Mutating an antibody Fv against a Rhodobacterales assembly factor

The target is NADH dehydrogenase [ubiquinone] 1 alpha subcomplex assembly factor 3, from Rhodobacterales.

Target sequence: MEINEVSFNGQPPVDSYGPGFFRVSNIIHKGALFLTLKGSIDWTGLDDLAAIIENKDDYDVVFIGMGKEISPLPKAISNRLEKAGVPFEVMNSPSACRTYNVLLSEERRVGLAVLPI

Starting antibody Fv, numbered sequentially along each chain: VH: EVQLQESGPSLVKPSQTLSLTCSVTGDSDKDDLWSWIRKFPGNKLEYMGYIDDDGDYYYHPSLKSRISITRDTSKNQYYLQLNSVTTEDTATYYCASGSELVWGAGTTVTVSS VL: DIVLTQSPATLSVTPGDSVSLSCRASQSFGKNLHWYQQKSHESPRLLIKYASELVSGIPSRFSGSGSGTDFTLSINSVETEDFGMYFCQQSLDVPLTFGGGTKLEIK

The predicted pose of the binder on its target:
Amino acid sequence: MEINEVSFNGQPPVDSYGPGFFRVSNIIHKGALFLTLKGSIDWTGLDDLAAIIENKDDYDVVFIGMGKEISPLPKAISNRLEKAGVPFEVMNSPSACRTYNVLLSEERRVGLAVLPI
Amino acid sequence: EVQLQESGPSLVKPSQTLSLTCSVTGDSDKDDLWSWIRKFPGNKLEYMGYIDDDGDYYYHPSLKSRISITRDTSKNQYYLQLNSVTTEDTATYYCASGSELVWGAGTTVTVSS
Amino acid sequence: DIVLTQSPATLSVTPGDSVSLSCRASQSFGKNLHWYQQKSHESPRLLIKYASELVSGIPSRFSGSGSGTDFTLSINSVETEDFGMYFCQQSLDVPLTFGGGTKLEIK
């Protein structure tokens, strides 16, 4: 068993991203990506708030990436997340990936829900 | 372990198309990025682009009008075409895989009359 | 694009010296930074991945540290086979980008 032990708690960082994909644990994920301490969770994007809400105990904050450019979260979505008690921050997807990786490396409990760029 | 080997001409005339082949051996079943990278005289490295296992591709904007990256999965090969070369395209060309890169051996291409 | 700036451009040392090579990023991006050695007429060889993970088969005199924007490759007690070019590379954002290199040479 070879583990180069930079990962605390075993939660994976984002390896890389480019147009239409995110790479995590050597696997390319086309489209949207949702990561928690459970790893990659099946997620189709912001039309699936149930996945974010159901996993809210896995993180102290989830970073929501809105794609290539910063874009506000639709009010209906933010209201539903707030009502469910989901702690979230909204940014563009590159910023979300970077922030997630930095805080994860500091052993913070963070989630990531990103739309492709 | 993935192993990569470039092949193609070492001399190309200006205005011609540079065509290179990357042959892939070893464990190639991973979901990965298959890249072309070049190193200019003076040691500057430039990422040219990739093709992935689904056939989706990316080209660096500075090359987008001239570059094509393609693959033949039946041969475990992927290819670089660079159109309309000039002497500024003289470089060592590498194929590479992944994000923490596994590099091919490299092939030096000189563009000269 | 994430721009990587390496310094110094050239490091002249005697075998047995300890050295540090710097790579600075234009924006913070965590630990998705890798270090390579390239000797004349050879392909780049991966030394350190993810800022600090020593690659299997690489001598323990090599080490890496840093995160965010400031990264360091350290070589304790340089050996004659260590002379050559050293590059950093970020893997988070496509296009992948490379530092300009540091040439490690004998004094």

Every structure and binding change here is a computer prediction, not a measurement.

The variant taking light-chain asparagine 32 to proline loses a great deal of predicted affinity. In the starting design, this CDR-L1 asparagine hydrogen bonds to the backbone of target Val14 and Asp15. The variant cannot be placed reliably on the target, so its contacts are unknown. Proline cannot donate a hydrogen bond and restricts the shape of its loop, and either could matter. The starting design remains the incumbent, the best design so far and the base for the next mutation.

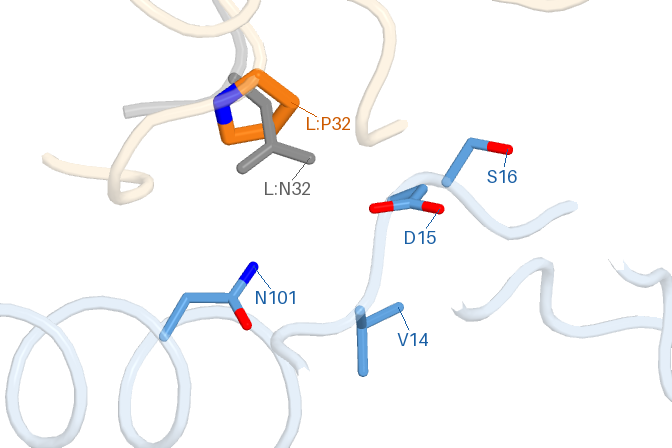
Light-chain asparagine 32 to proline near target Val14 and Asp15, with the old side chain gray, the new one orange and target residues blue. Throughout, dashed lines are the polar contacts of just the one model drawn; only those that persist from model to model count as bonds in the text.

With light-chain valine 94 changed to proline, the binder is predicted to underperform the incumbent. Val94, in CDR-L3, rests against target Gly18 and Phe21, and its backbone hydrogen bonds to that of target Tyr17. No trustworthy structure emerges for the variant, but proline lacks a backbone amide hydrogen and may disrupt that pairing.

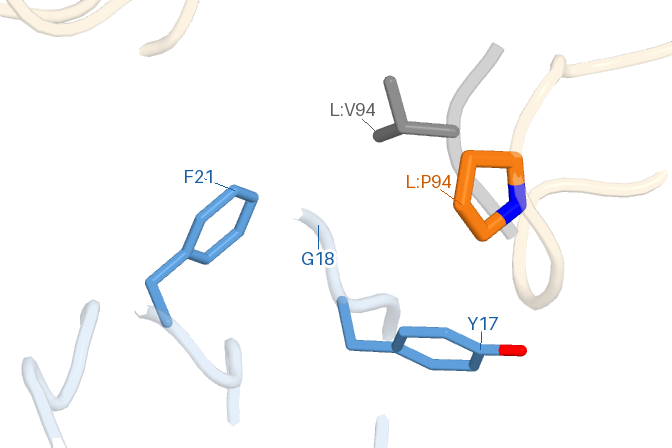
Light-chain valine 94 to proline, with target Tyr17, Gly18 and Phe21.

According to the prediction, light-chain leucine 92 to arginine makes the binder far worse at holding the target. This CDR-L3 leucine nestles against target Val14, Tyr17 and Arg98 and also pairs with the Tyr17 backbone. How the variant sits is uncertain. A plausible problem is that a positive charge replaces a hydrophobic side chain right beside the target's own arginine.

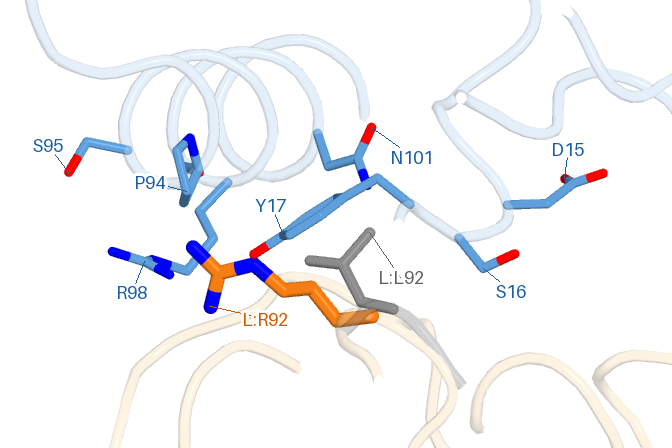
Light-chain leucine 92 to arginine, overlaid on the earlier design's pose, with target Asp15, Tyr17 and Arg98.

Next to the incumbent, the light-chain aspartate 93 to glutamate variant is predicted to bind far better. Asp93, in CDR-L3, simply lies against target Tyr17. Glu93 keeps that contact and adds a hydrogen bond to Tyr17 and a salt bridge with target Arg98. The charge is unchanged, so the extra methylene probably gives the carboxylate the reach it needs. This variant becomes the incumbent.

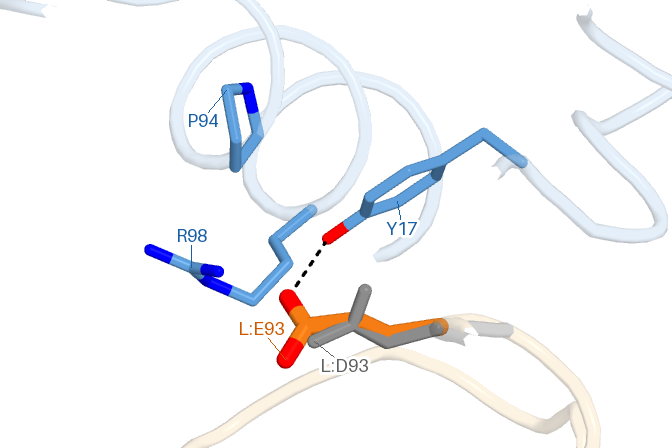
Light-chain aspartate 93 to glutamate, with target Tyr17, Pro94 and Arg98.

Once light-chain lysine 31 is mutated to arginine, the modelled interaction persists essentially unaltered. The CDR-L1 lysine only grazes target Ser105, while arginine settles against it. The fuller contact brings no clear benefit, and Lys31 stays.

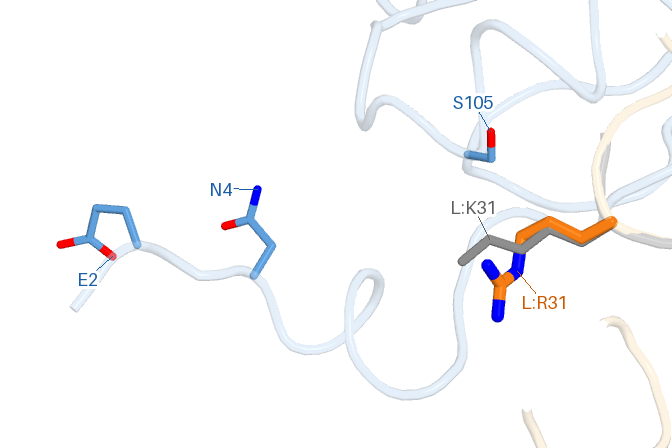
Light-chain lysine 31 to arginine, with target Glu2, Asn4 and Ser105.

Changing light-chain serine 52 to threonine leaves the predicted hold neither noticeably tighter nor looser. Neither residue makes lasting contact with the target from this CDR-L2 position, so the added methyl group presumably has nothing to act on. The mutation is dropped.

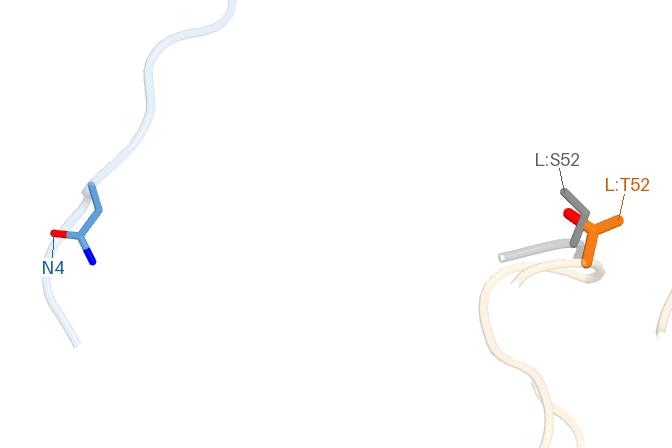
Light-chain serine 52 to threonine, with target Asn4.

The heavy-chain glycine 98 to aspartate variant gains predicted affinity. Before and after, this CDR-H3 residue only brushes target Arg23, and neighbouring heavy-chain Ser99 actually loses its hydrogen bonds to target Ser16 and Arg23. The contacts do not explain the gain, although longer-range attraction between the new negative charge and Arg23 is a possibility. Heavy-chain Asp98 joins light-chain Glu93 in the incumbent.

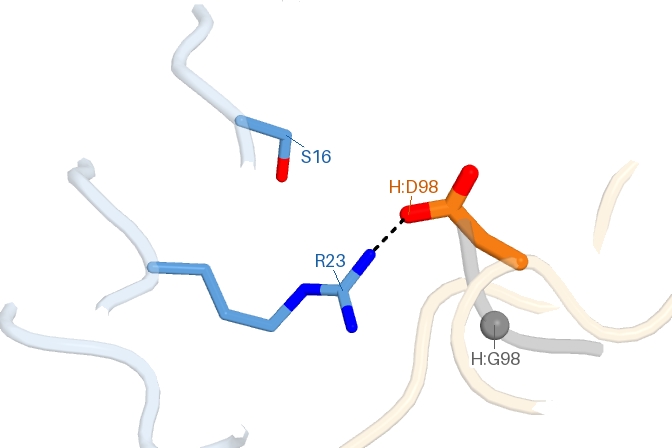
Heavy-chain glycine 98 to aspartate, with target Ser16 and Arg23.

With light-chain serine 91 changed to glycine, the binder falls behind the incumbent in the prediction. Both versions of this CDR-L3 residue make only glancing contact with target Asp15 and Ser16, but in the variant light-chain Asn32 loses its hydrogen bond to the target Val14 backbone. The cost may be indirect, with glycine loosening a loop that carries important contacts. Ser91 stays.

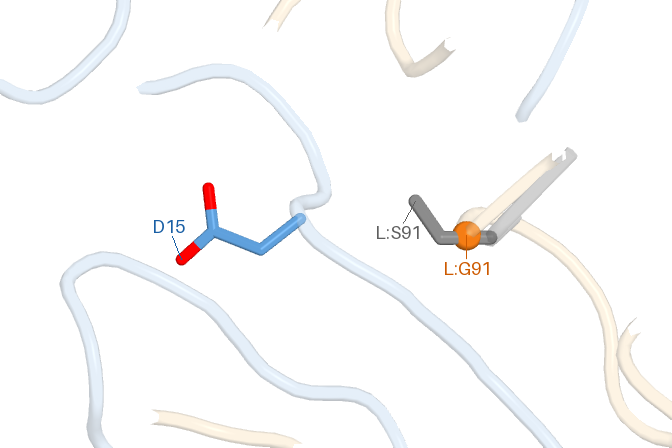
Light-chain serine 91 to glycine, with target Asp15.

The prediction is that light-chain leucine 92 to lysine makes the binder worse at holding the target. Lysine keeps the packing and backbone pairing with target Tyr17 and gains hydrogen bonds to the backbone of target Val14 and Asp15. However, it gives up leucine's packing against Val14 and Arg98. Light-chain Gln27 and Phe29 also lose hold of target Arg98, and light-chain Asn32 loses its bond to Val14. As with arginine, a positive side chain seems to suit this spot poorly, so Leu92 is kept.

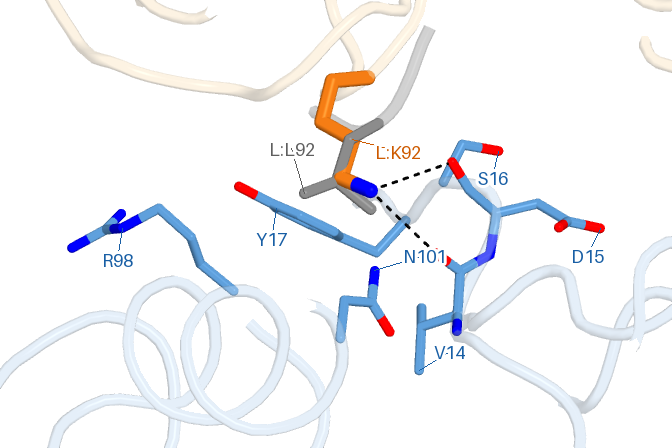
Light-chain leucine 92 to lysine, with target Val14, Asp15, Tyr17 and Arg98.

Compared with the incumbent, the heavy-chain lysine 30 to arginine variant is expected to bind about equally well. The CDR-H1 lysine leans on target Asn26, whereas arginine finds no consistent partner. That suggests the lysine's contact is worth little, and the incumbent stands.

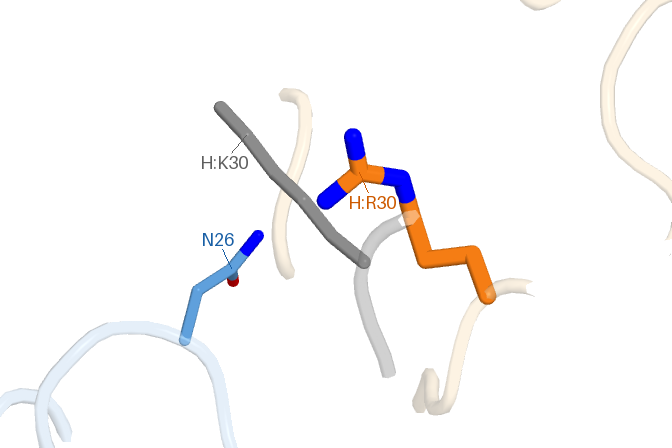
Heavy-chain lysine 30 to arginine, with target Asn26.

Once light-chain phenylalanine 29 is mutated to isoleucine, the computed interaction stays about as strong. The CDR-L1 ring lies against target Arg98, while the smaller isoleucine makes no stable contact. Light-chain Asn32 also loses its bonds to the backbone of target Val14 and Asp15, and light-chain Leu92 comes away from Val14. These losses do not explain the even result, and they warn against treating every modelled contact as essential. Phe29 is retained.

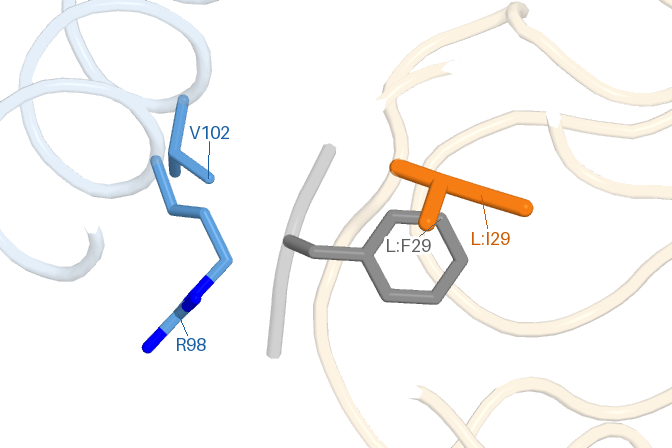
Light-chain phenylalanine 29 to isoleucine, with target Arg98 and Val102.

Changing light-chain glutamate 93 to methionine makes the predicted hold much looser. Methionine still rests against target Tyr17, but the hydrogen bond to it and the salt bridge with target Arg98 are gone. Aspartate offers charge with less reach, and methionine offers reach without charge, so this position appears to need both. Glu93 stays.

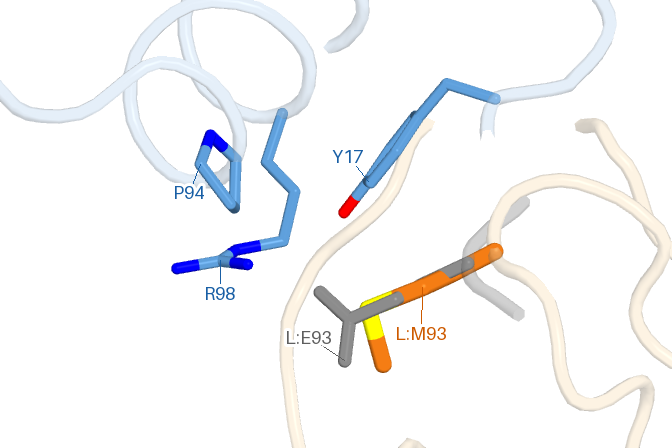
Light-chain glutamate 93 to methionine, with target Tyr17, Pro94 and Arg98.

The heavy-chain lysine 30 to tyrosine variant roughly keeps its predicted affinity. Tyrosine lies against target Asn26 as lysine does, while neighbouring heavy-chain Asp31 loses its packing against target Ile28. An aromatic ring seems to offer no net advantage here and is not adopted.

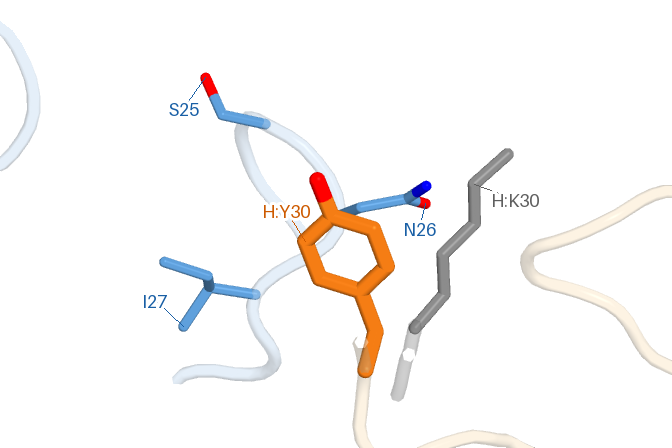
Heavy-chain lysine 30 to tyrosine, with target Ser25, Asn26 and Ile27.

With heavy-chain aspartate 54 changed to lysine, the binder appears to match the incumbent in predicted binding. Asp54, in CDR-H2, forms a salt bridge with target Lys30, and its replacement merely rests against that residue. The charge reversal may be tolerated because heavy-chain Asp52 and Asp56 also pair with the same target lysine. The incumbent is unchanged.

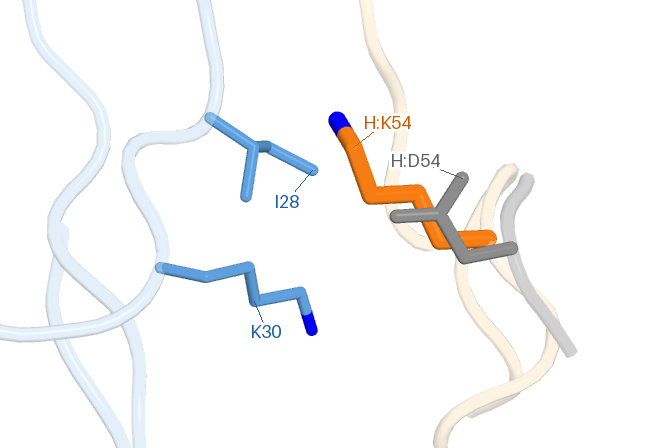
Heavy-chain aspartate 54 to lysine, with target Lys30.

According to the prediction, heavy-chain lysine 30 to valine makes the binder no clearly better or worse at holding the target. The short valine hardly reaches target Asn26, where lysine makes fuller contact. Charged, aromatic and small hydrophobic residues all fare similarly, which suggests this side chain contributes little. The lysine stays.

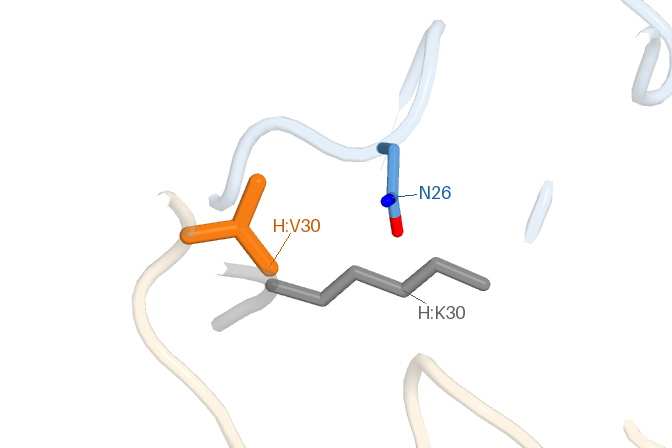
Heavy-chain lysine 30 to valine, with target Asn26.

Light-chain asparagine 32 to proline, this time made in the current incumbent, gives a variant predicted to bind worse. The proline only skims target Asp15, and asparagine's hydrogen bonds to the Val14 and Asp15 backbone are absent. Since the light-chain Ile29 variant loses those bonds without a clear penalty, proline's effect on loop shape may be part of the cost. Asn32 is kept.

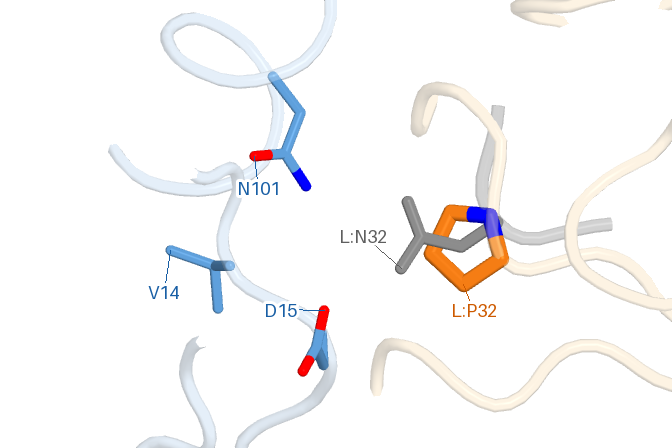
Light-chain asparagine 32 to proline, with target Val14, Asp15 and Asn101.

Once light-chain asparagine 32 is mutated to histidine, the predicted interaction is little changed. Histidine preserves the hydrogen bond to the target Val14 backbone, and it both hydrogen bonds to and presses against target Asp15. Its polar ring seems able to stand in for the asparagine amide, but without a clear gain it is not carried forward.

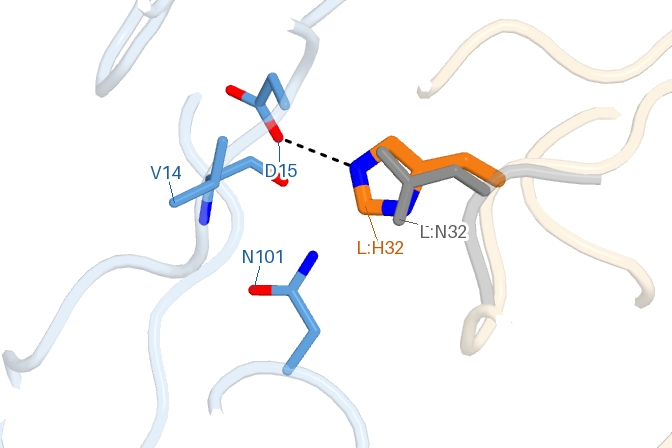
Light-chain asparagine 32 to histidine, with target Val14, Asp15 and Asn101.

The best design overall combines light-chain aspartate 93 to glutamate with heavy-chain glycine 98 to aspartate. It is predicted to bind far better than the starting design, and its interface is modelled with confidence.

Final sequence: VH: EVQLQESGPSLVKPSQTLSLTCSVTGDSDKDDLWSWIRKFPGNKLEYMGYIDDDGDYYYHPSLKSRISITRDTSKNQYYLQLNSVTTEDTATYYCASDSELVWGAGTTVTVSS VL: DIVLTQSPATLSVTPGDSVSLSCRASQSFGKNLHWYQQKSHESPRLLIKYASELVSGIPSRFSGSGSGTDFTLSINSVETEDFGMYFCQQSLEVPLTFGGGTKLEIK

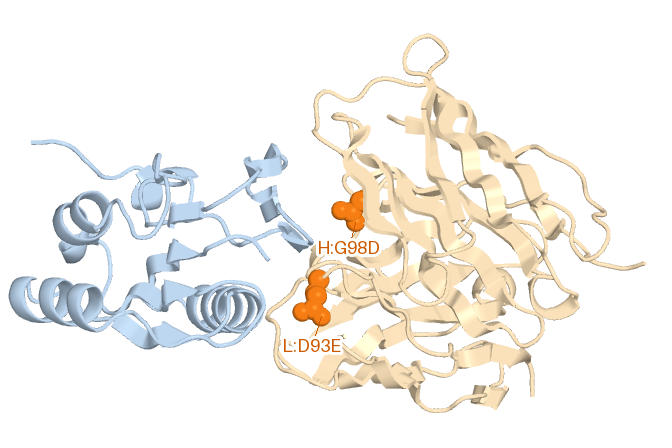
The whole final complex, with the target pale blue, the binder pale orange and the side chains that differ from the start as orange spheres.

The predictions favor, above all, a CDR-L3 fitted to target Tyr17 and Arg98. Light-chain Leu92 and Val94 pair with the backbone of the Tyr17 strand, while their hydrophobic side chains cover the surrounding surface, including target Val14 and Phe21. Between them, light-chain position 93 does best with glutamate, an acid long enough to engage both Tyr17 and Arg98. Nearby, light-chain position 32 accepts either asparagine or histidine, polar residues that can hydrogen bond to target Val14 and Asp15.

On the heavy chain, the predictions prefer aspartate to glycine at position 98, near target Arg23, for reasons that remain unclear. The CDR-H2 aspartates surround target Lys30, though Asp54 can be replaced. Heavy-chain Leu33 and Tyr50 cover target Phe21, heavy-chain Tyr58 meets target Pro19, and heavy-chain Asp31 lies along target Asn26 to Ile28, but no variant mutates these residues. The substitutions tried at heavy-chain position 30 and light-chain positions 29, 31 and 52 make little difference.

The changes the predictions disfavor all lie on the light chain: proline at 32 or 94, glycine at 91, a positive charge at 92, and a shorter acid or an uncharged methionine at 93.